# Shaping a nanobody against a STAS domain

A phenylalanine on one of the target's helices offers a flat, greasy ring for a binder to lean on. The target is a STAS domain-containing protein from Armatimonadota, and our binder is a nanobody. Nothing here has been measured: the structures and all effects on binding come from computation.

Target sequence: MYLLSLHEDRSLIEASLGGRVTADEVSVLLDEIDEIVDQFESQGFSLLIDHSLAKTMDQHARAQLADLKDACLSRGAMKIVTVVASDEEVARNVNERFHWAMEGREQYVLDSSRIEWPATKVARTSLAA

Starting nanobody: QVQLVESGGGLVQPGGSLRLSCAASGSISSIFLMGWYRQAPGEQRESVASMLDDGKTDYADSVKGRFTISRDNAKNTVALQMNSLKPEDTAVYYCHAVLRDGLIFDPYWGQGTQVTVSS

In silico complex, binder last:
């Protein structure tokens, strides 16, 4: 299962994955993210993916998640932060995706509470002003 | 703020050996991972070897038994001993370090050193 949240003030898409994560769920998640990203077409966005509480994520689900990250980076993601459950997962992900980590576009953490997100201003006109 | 400096690349004949070395300097909190990646012309970069701060190693299948990674945690250095070199090992080799600050991990990369295996 997953939860998807949009934080418009920071142009941040937050996806939390739990339980048994399947490739089909990740594919549906990508479709929903694509719809949201269409709204950011001329502006950057950031992505937080938290699967630290997932019970299982097999090789197919991990591959689909890598495809999701690649798609988001191609669509203008300024930064993708992934919250993982262990040091071994950090090492594996950095090794597998080092070219994005080198460019500061991907980061792997055990906790997201201290992450500073790139600034993106979305000018919104107040109707009551 | 953190710099990685590689040395030891060069030209060698097939079957030869080289030793790469890398030193990390600057504002170093804790080094979780040090390792080596390589990129050959027209190919994607690939992990070659890495070592965690607890000594656990990981090697690409193509280099197992031929390459040996070592770390000196007191000096913040990593080395790669490359034996029985083949033309397919020709690439730019990059030193890599992942620094740990609590629950956040920050990767750093060197500028790379060329290794050429040619008869």
């Amino acid at each position: 299962m997953y939860l998807l949240s949009l934080h418009e003030d920071r142009s941040l898409i937050e996806a939390s994955l739990g339980g048994r994560v399947t490739a089909d769920e990740v594919s549906v998640l990508l479709d929903e993210i694509d719809e949201i990203v269409d709204q950011f077409e001329s502006q950057g966005f950031s992505l937080l993916i938290d699967h630290s509480l997932a019970k299982t994520m097999d090789q197919h689900a991990r591959a689909q998640l890598a495809d999701l990250k690649d798609a988001c980076l191609s669509r203008g993601a300024m930064k993708i932060v992934t919250v993982v459950a262990s040091d071994e997962e950090v090492a594996r992900n950095v090794n597998e995706r080092f070219h994005w980590a080198m460019e500061g576009r991907e980061q792997y953490v055990l906790d997201s509470s201290r992450i500073e997100w790139p600034a993106t201003k979305v000018a919104r006109t107040s109707l009551a002003a | 703020q953190v710099q990685l400096v590689e040395s030891g690349g060069g030209l060698v004949q097939p079957g030869g050996s080289l030793r790469l070395s890398c030193a990390a300097s600057g504002s170093i909190s804790s080094i979780f991972l040090m390792g080596w990646y390589r990129q050959a012309p027209g190919e994607q970069r690939e992990s070659v070897a890495s070592m965690l701060d607890d000594g656990k190693t990981d090697y690409a299948d193509s280099v197992k038994g031929r390459f040996t990674i070592s770390r000196d945690n007191a000096k913040n250095t990593v080395a790669l001993q490359m034996n029985s070199l083949k033309p397919e090992d020709t690439a730019v080799y990059y030193c890599h370090a992942v620094l740990r600050d609590g629950l956040i991990f920050d990767p750093y990369w060197g500028q790379g050193t060329q290794v050429t295996v040619s008869s």

Numbering runs sequentially along each chain, with no antibody scheme. At the outset, the nanobody's framework covers that ring, target F98, and nearby M102. CDR1 and CDR2 meet target A91, while CDR3 reaches along target V109 and L110. We compare each mutant with the reference, the best design so far.

## 1. K56R and L103D

We begin with K56R in CDR2 and L103D in CDR3, and predicted binding is improved. Where lysine only grazed target E88, arginine forms a salt bridge. The new aspartate keeps leucine's backbone hydrogen bond to target L110, despite bringing negative charge near target D111. Binder D101 also gains a salt bridge to target R114. This mutant cannot divide the credit, and both changes enter the reference.

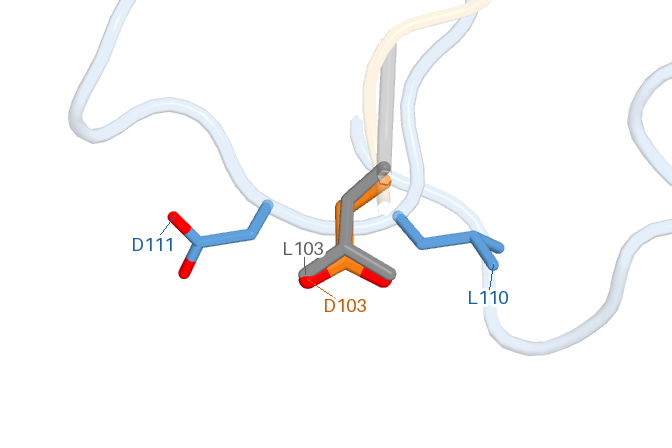
L103D beside target L110 and D111, with the old side chain gray, the new one orange and target residues blue. These views use one predicted model apiece and draw its polar contacts as dashes; the description keeps to bonds found in a majority of the models.

## 2. D58N

With D58N in CDR2, predicted binding is essentially unchanged. Aspartate and asparagine both just brush target N95, so the charge seems to matter little here. We keep the reference.

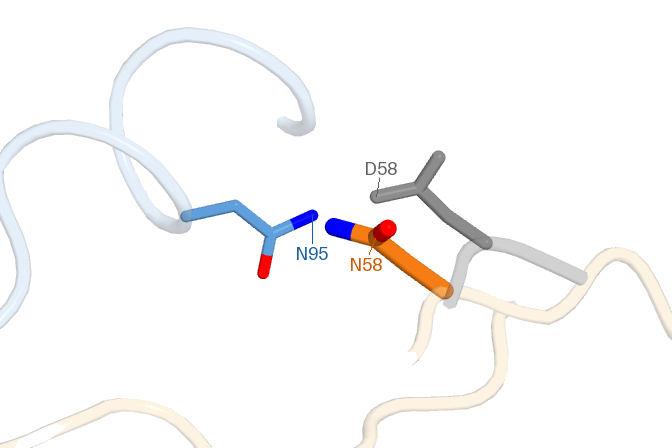
D58N next to target N95.

## 3. I28V and L52T

Pairing I28V in CDR1 with L52T in CDR2 outperforms the reference in silico. Position 28 has no lasting target contact either way, and threonine largely gives up leucine's packing against target A91. Binder R56, however, now bridges to target D87 and lies against E88. Perhaps a smaller neighbour lets it settle, though neither change is tested alone. Both are carried forward.

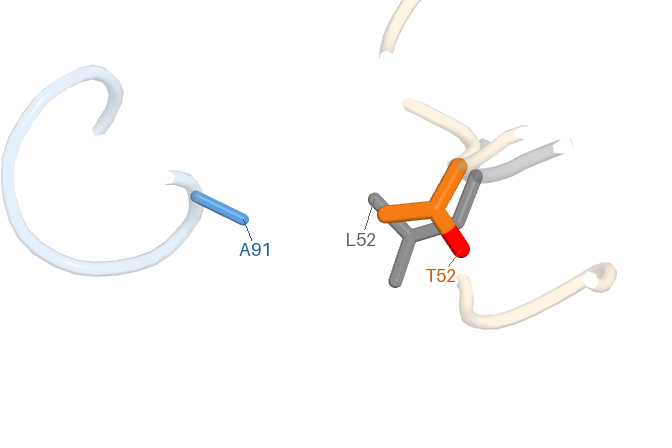
L52T near target A91.

## 4. D58N

On this new background, D58N again leaves predicted binding about level. Either side chain only skims target N95, and the aspartate stays.

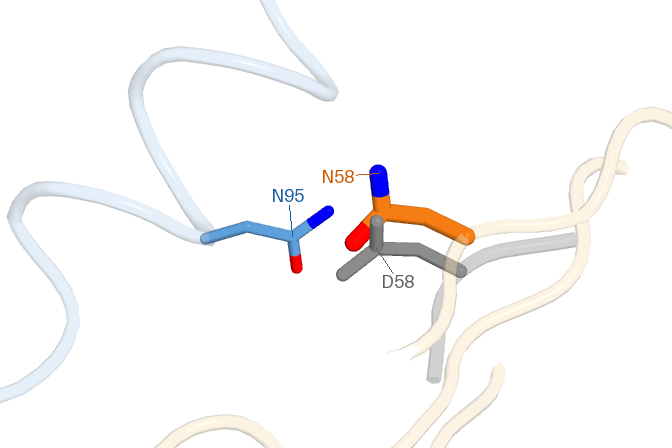
D58N and target N95.

## 5. F32Y

Next comes F32Y in CDR1, which is predicted to bind worse. The ring still rests on target D87 and A91, tyrosine adds a hydrogen bond to the D87 backbone, and binder P107 gains contact with target A101. These gains don't explain the loss, though a hydroxyl may cost more to strip of water than its bond repays. Phenylalanine stays.

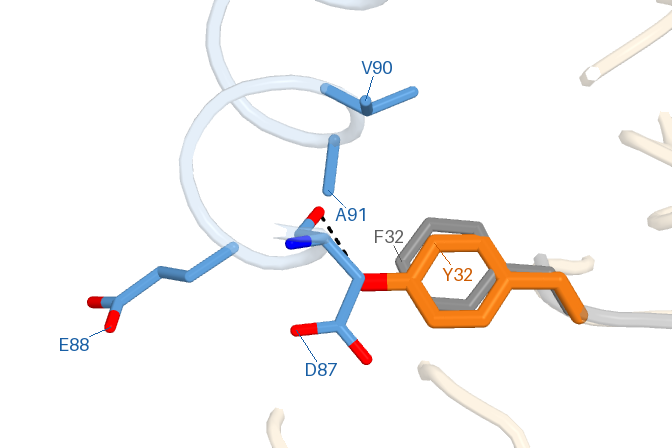
F32Y among target D87, E88, V90 and A91.

## 6. L33I

One residue along, L33I improves predicted binding. Both isomers sit against target A91, so look further afield: binder Q44 now meets target H99, binder D58 settles against target N95, and binder H96 reaches target M102. Binder F105 loses a backbone hydrogen bond to target Q107. Branching closer to the backbone may subtly reseat the nanobody. This becomes the reference.

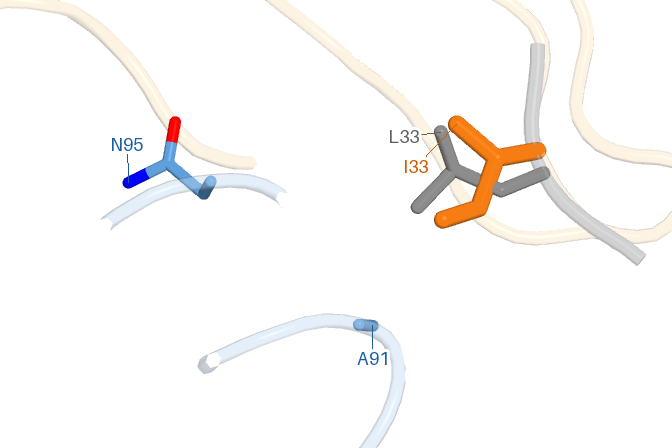
L33I beside target A91 and N95.

## 7. P107F

The CDR3 change P107F underperforms badly in silico. Proline touched target M102, whereas phenylalanine spreads across target V94, F98, A101 and Y108. Other contacts appear too, but binder Q44 leaves target H99, and binder R45 leaves target F98 and M102. The ring seems to win its place at the framework's expense, and we keep proline.

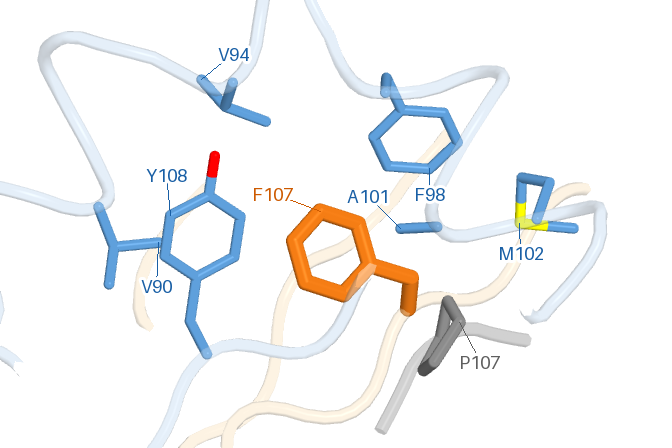
P107F among target V90, V94, F98, A101, M102 and Y108.

## 8. D58E and I104L

When D58E in CDR2 joins I104L in CDR3, predicted binding is sharply reduced. The longer glutamate loses the hydrogen bond that aspartate now makes to target N95. Leucine extends isoleucine's contact with target V109 to R114 and I115, yet binder Q44 and R45 again lose their packing on the helix. Either change could be responsible, and neither is kept.

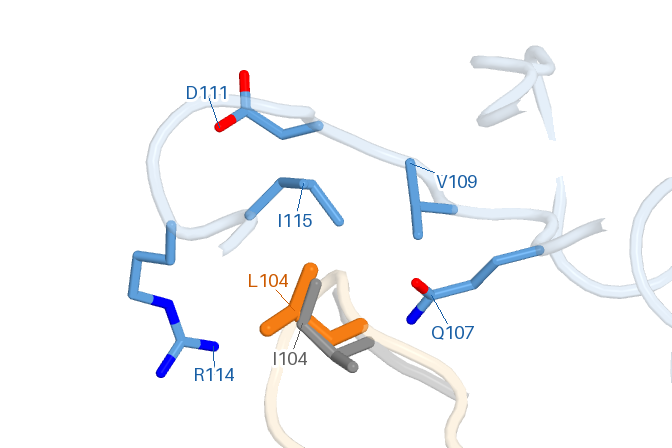
I104L near target Q107, V109, D111, R114 and I115.

## 9. F32H and F105W

Together, F32H in CDR1 and F105W in CDR3 are predicted to bind far worse. In the reference, binder F32 covers target D87 and A91, and binder F105 covers target D87, V90 and L110. The mutant cannot be placed reliably, so we can only guess that a more polar ring, a larger one, or both spoil the fit. The phenylalanines remain.

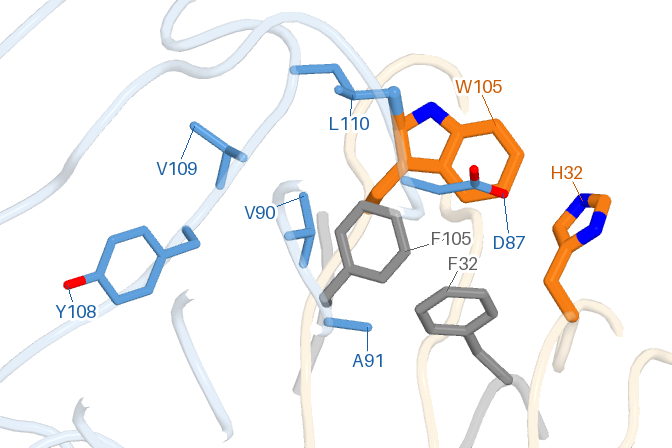
F105W and F32H with target D87, V90, A91, Y108, V109 and L110.

## 10. F32Y

We return to F32Y, now alongside I33, and predicted binding falls steeply. Tyrosine again keeps the ring contacts and bonds to the target's D87 backbone. But the contacts with target H99, N95 and M102 that arrived with L33I disappear, suggesting that the hydroxyl disturbs that seating. The reference stands.

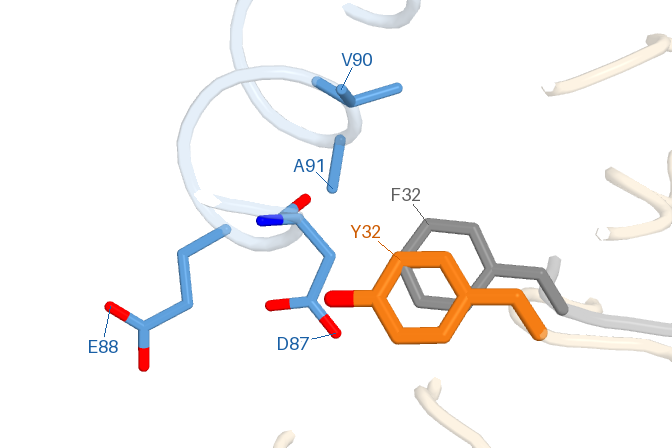
F32Y beside target D87, E88, V90 and A91.

## 11. Y108E

At the end of CDR3, Y108E underperforms in silico. Tyrosine was only fleetingly near target M102, and glutamate finds no stable partner. Binder F32 gains target V90, while binder F105 trades contact with target D87 for a backbone bond to target Q107. No clear cause emerges, though tyrosine may support the loop. We leave it in place.

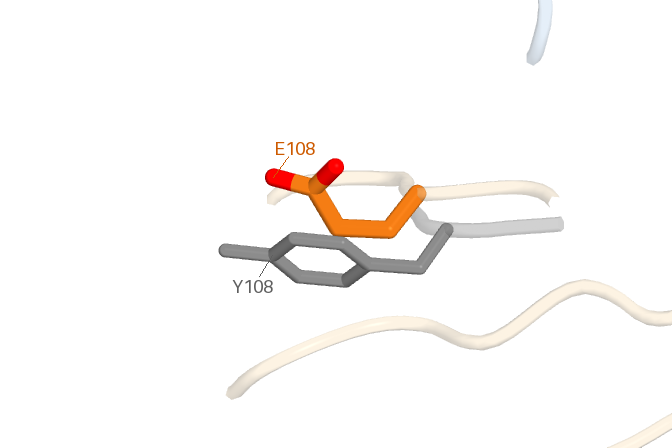
Y108E, with no target residue close enough to draw.

## 12. G102W

For G102W in CDR3, predicted binding is greatly reduced. Tryptophan makes scarcely more contact with target R114 than glycine does. Although binder F32 gains target V90, binder Q44, R45 and F105 lose contact with target H99, F98 and D87, respectively. The loop may need glycine's freedom to turn, so glycine stays.

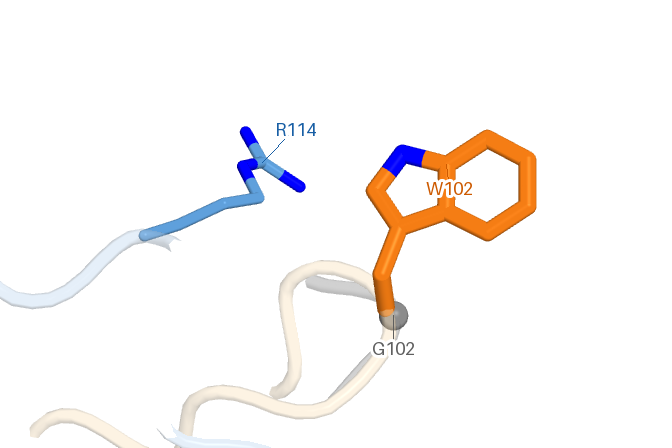
G102W near target R114.

## 13. D103L

Restoring the original leucine with D103L gives a mutant predicted to bind much worse. The backbone bond to target L110 and the packing against L110 and D111 survive, and the like-charge pairing is gone. Binder Q44 slips off target H99, but the local contacts don't explain the drop. Aspartate earns its place on this background, and remains.

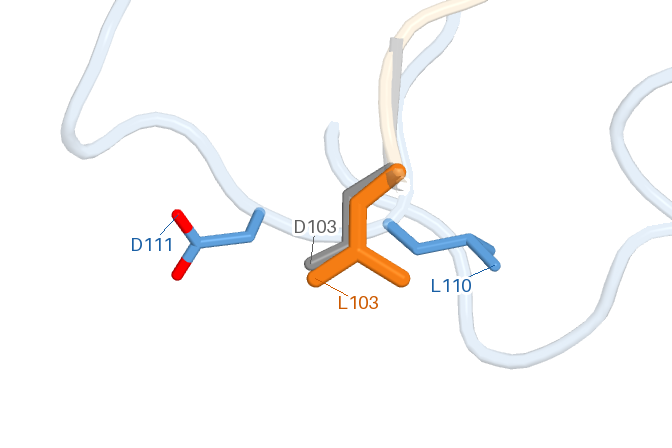
D103L beside target L110 and D111.

## 14. F32R and P107N

Combining F32R in CDR1 with P107N in CDR3 underperforms by a wide margin in silico. Polar side chains replace the ring on target D87 and A91 and the proline on target M102. No trustworthy binding arrangement emerges, so lost hydrophobic packing is only a plausible cause. We discard both changes.

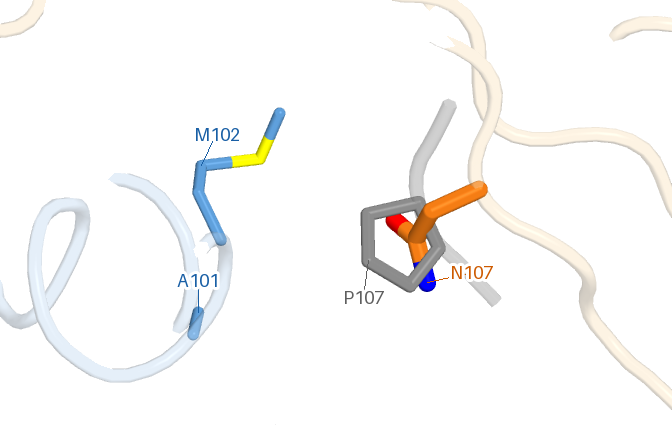
P107N, laid onto the earlier design's pose, near target A101 and M102.

## 15. D106R

Reversing a CDR3 charge with D106R improves predicted binding. Aspartate made only glancing contact with target Q107, and arginine lies near target R114, where we might expect repulsion. However, binder I104 now packs against R114, so the benefit may come indirectly through the loop's position. The arginine joins the reference.

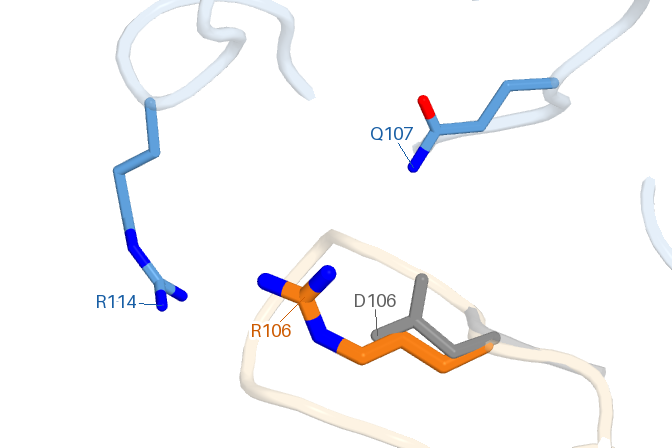
D106R near target Q107 and R114.

## 16. I104V

Trimming CDR3 with I104V is predicted to bind far worse. Isoleucine nestles against target V109, R114 and I115, while the valine mutant has no dependable modelled position. Together with the leucine mutant, this hints that both size and branching matter here. Isoleucine stays.

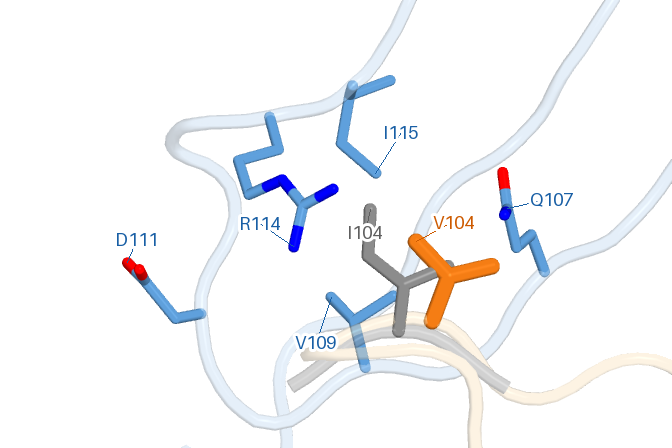
I104V among target Q107, V109, D111, R114 and I115.

## What this target wants

The best design is mutant 15, carrying I28V, L33I, L52T, K56R, L103D and D106R. It is predicted to bind far better than the starting nanobody, with a confidently modelled interface.

Final nanobody: QVQLVESGGGLVQPGGSLRLSCAASGSVSSIFIMGWYRQAPGEQRESVASMTDDGRTDYADSVKGRFTISRDNAKNTVALQMNSLKPEDTAVYYCHAVLRDGDIFRPYWGQGTQVTVSS

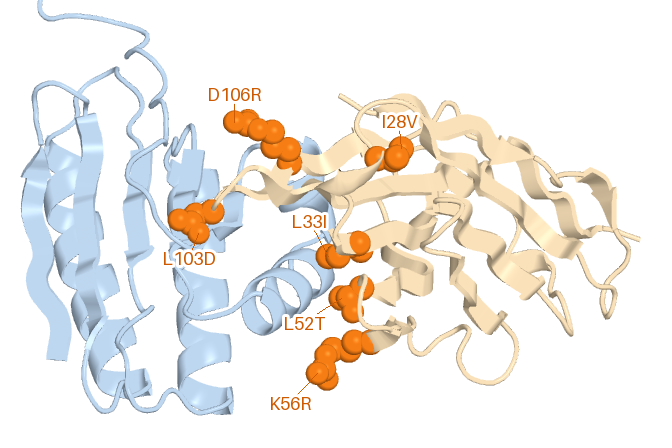
The final complex, with the target pale blue, the binder pale orange and side chains that differ from the start as orange spheres.

The predictions favor a broad grip on the target's F98, H99 and M102, supplied by binder Y37, Q44, R45, S47, H96, W109 and a compact P107. Over target A91, they favor phenylalanine at binder position 32 and isoleucine at 33. In CDR3, they favor I104 against target V109, R114 and I115, and F105 against target V90 and L110.

Around this packing, binder R56, R100 and D101 pair with the opposite charges of target E88, D87 and R114, and the short binder D58 bonds to target N95. Binder D103, whose backbone bonds to target L110, and binder R106 are both favored despite nearby like charges.

The predictions argue against more polar side chains at binder position 32, bulky rings at 102 or 107, leucine at 103, valine at 104 and glutamate at 108. Above all, avoid buying a local contact at the price of the framework's hold around target F98.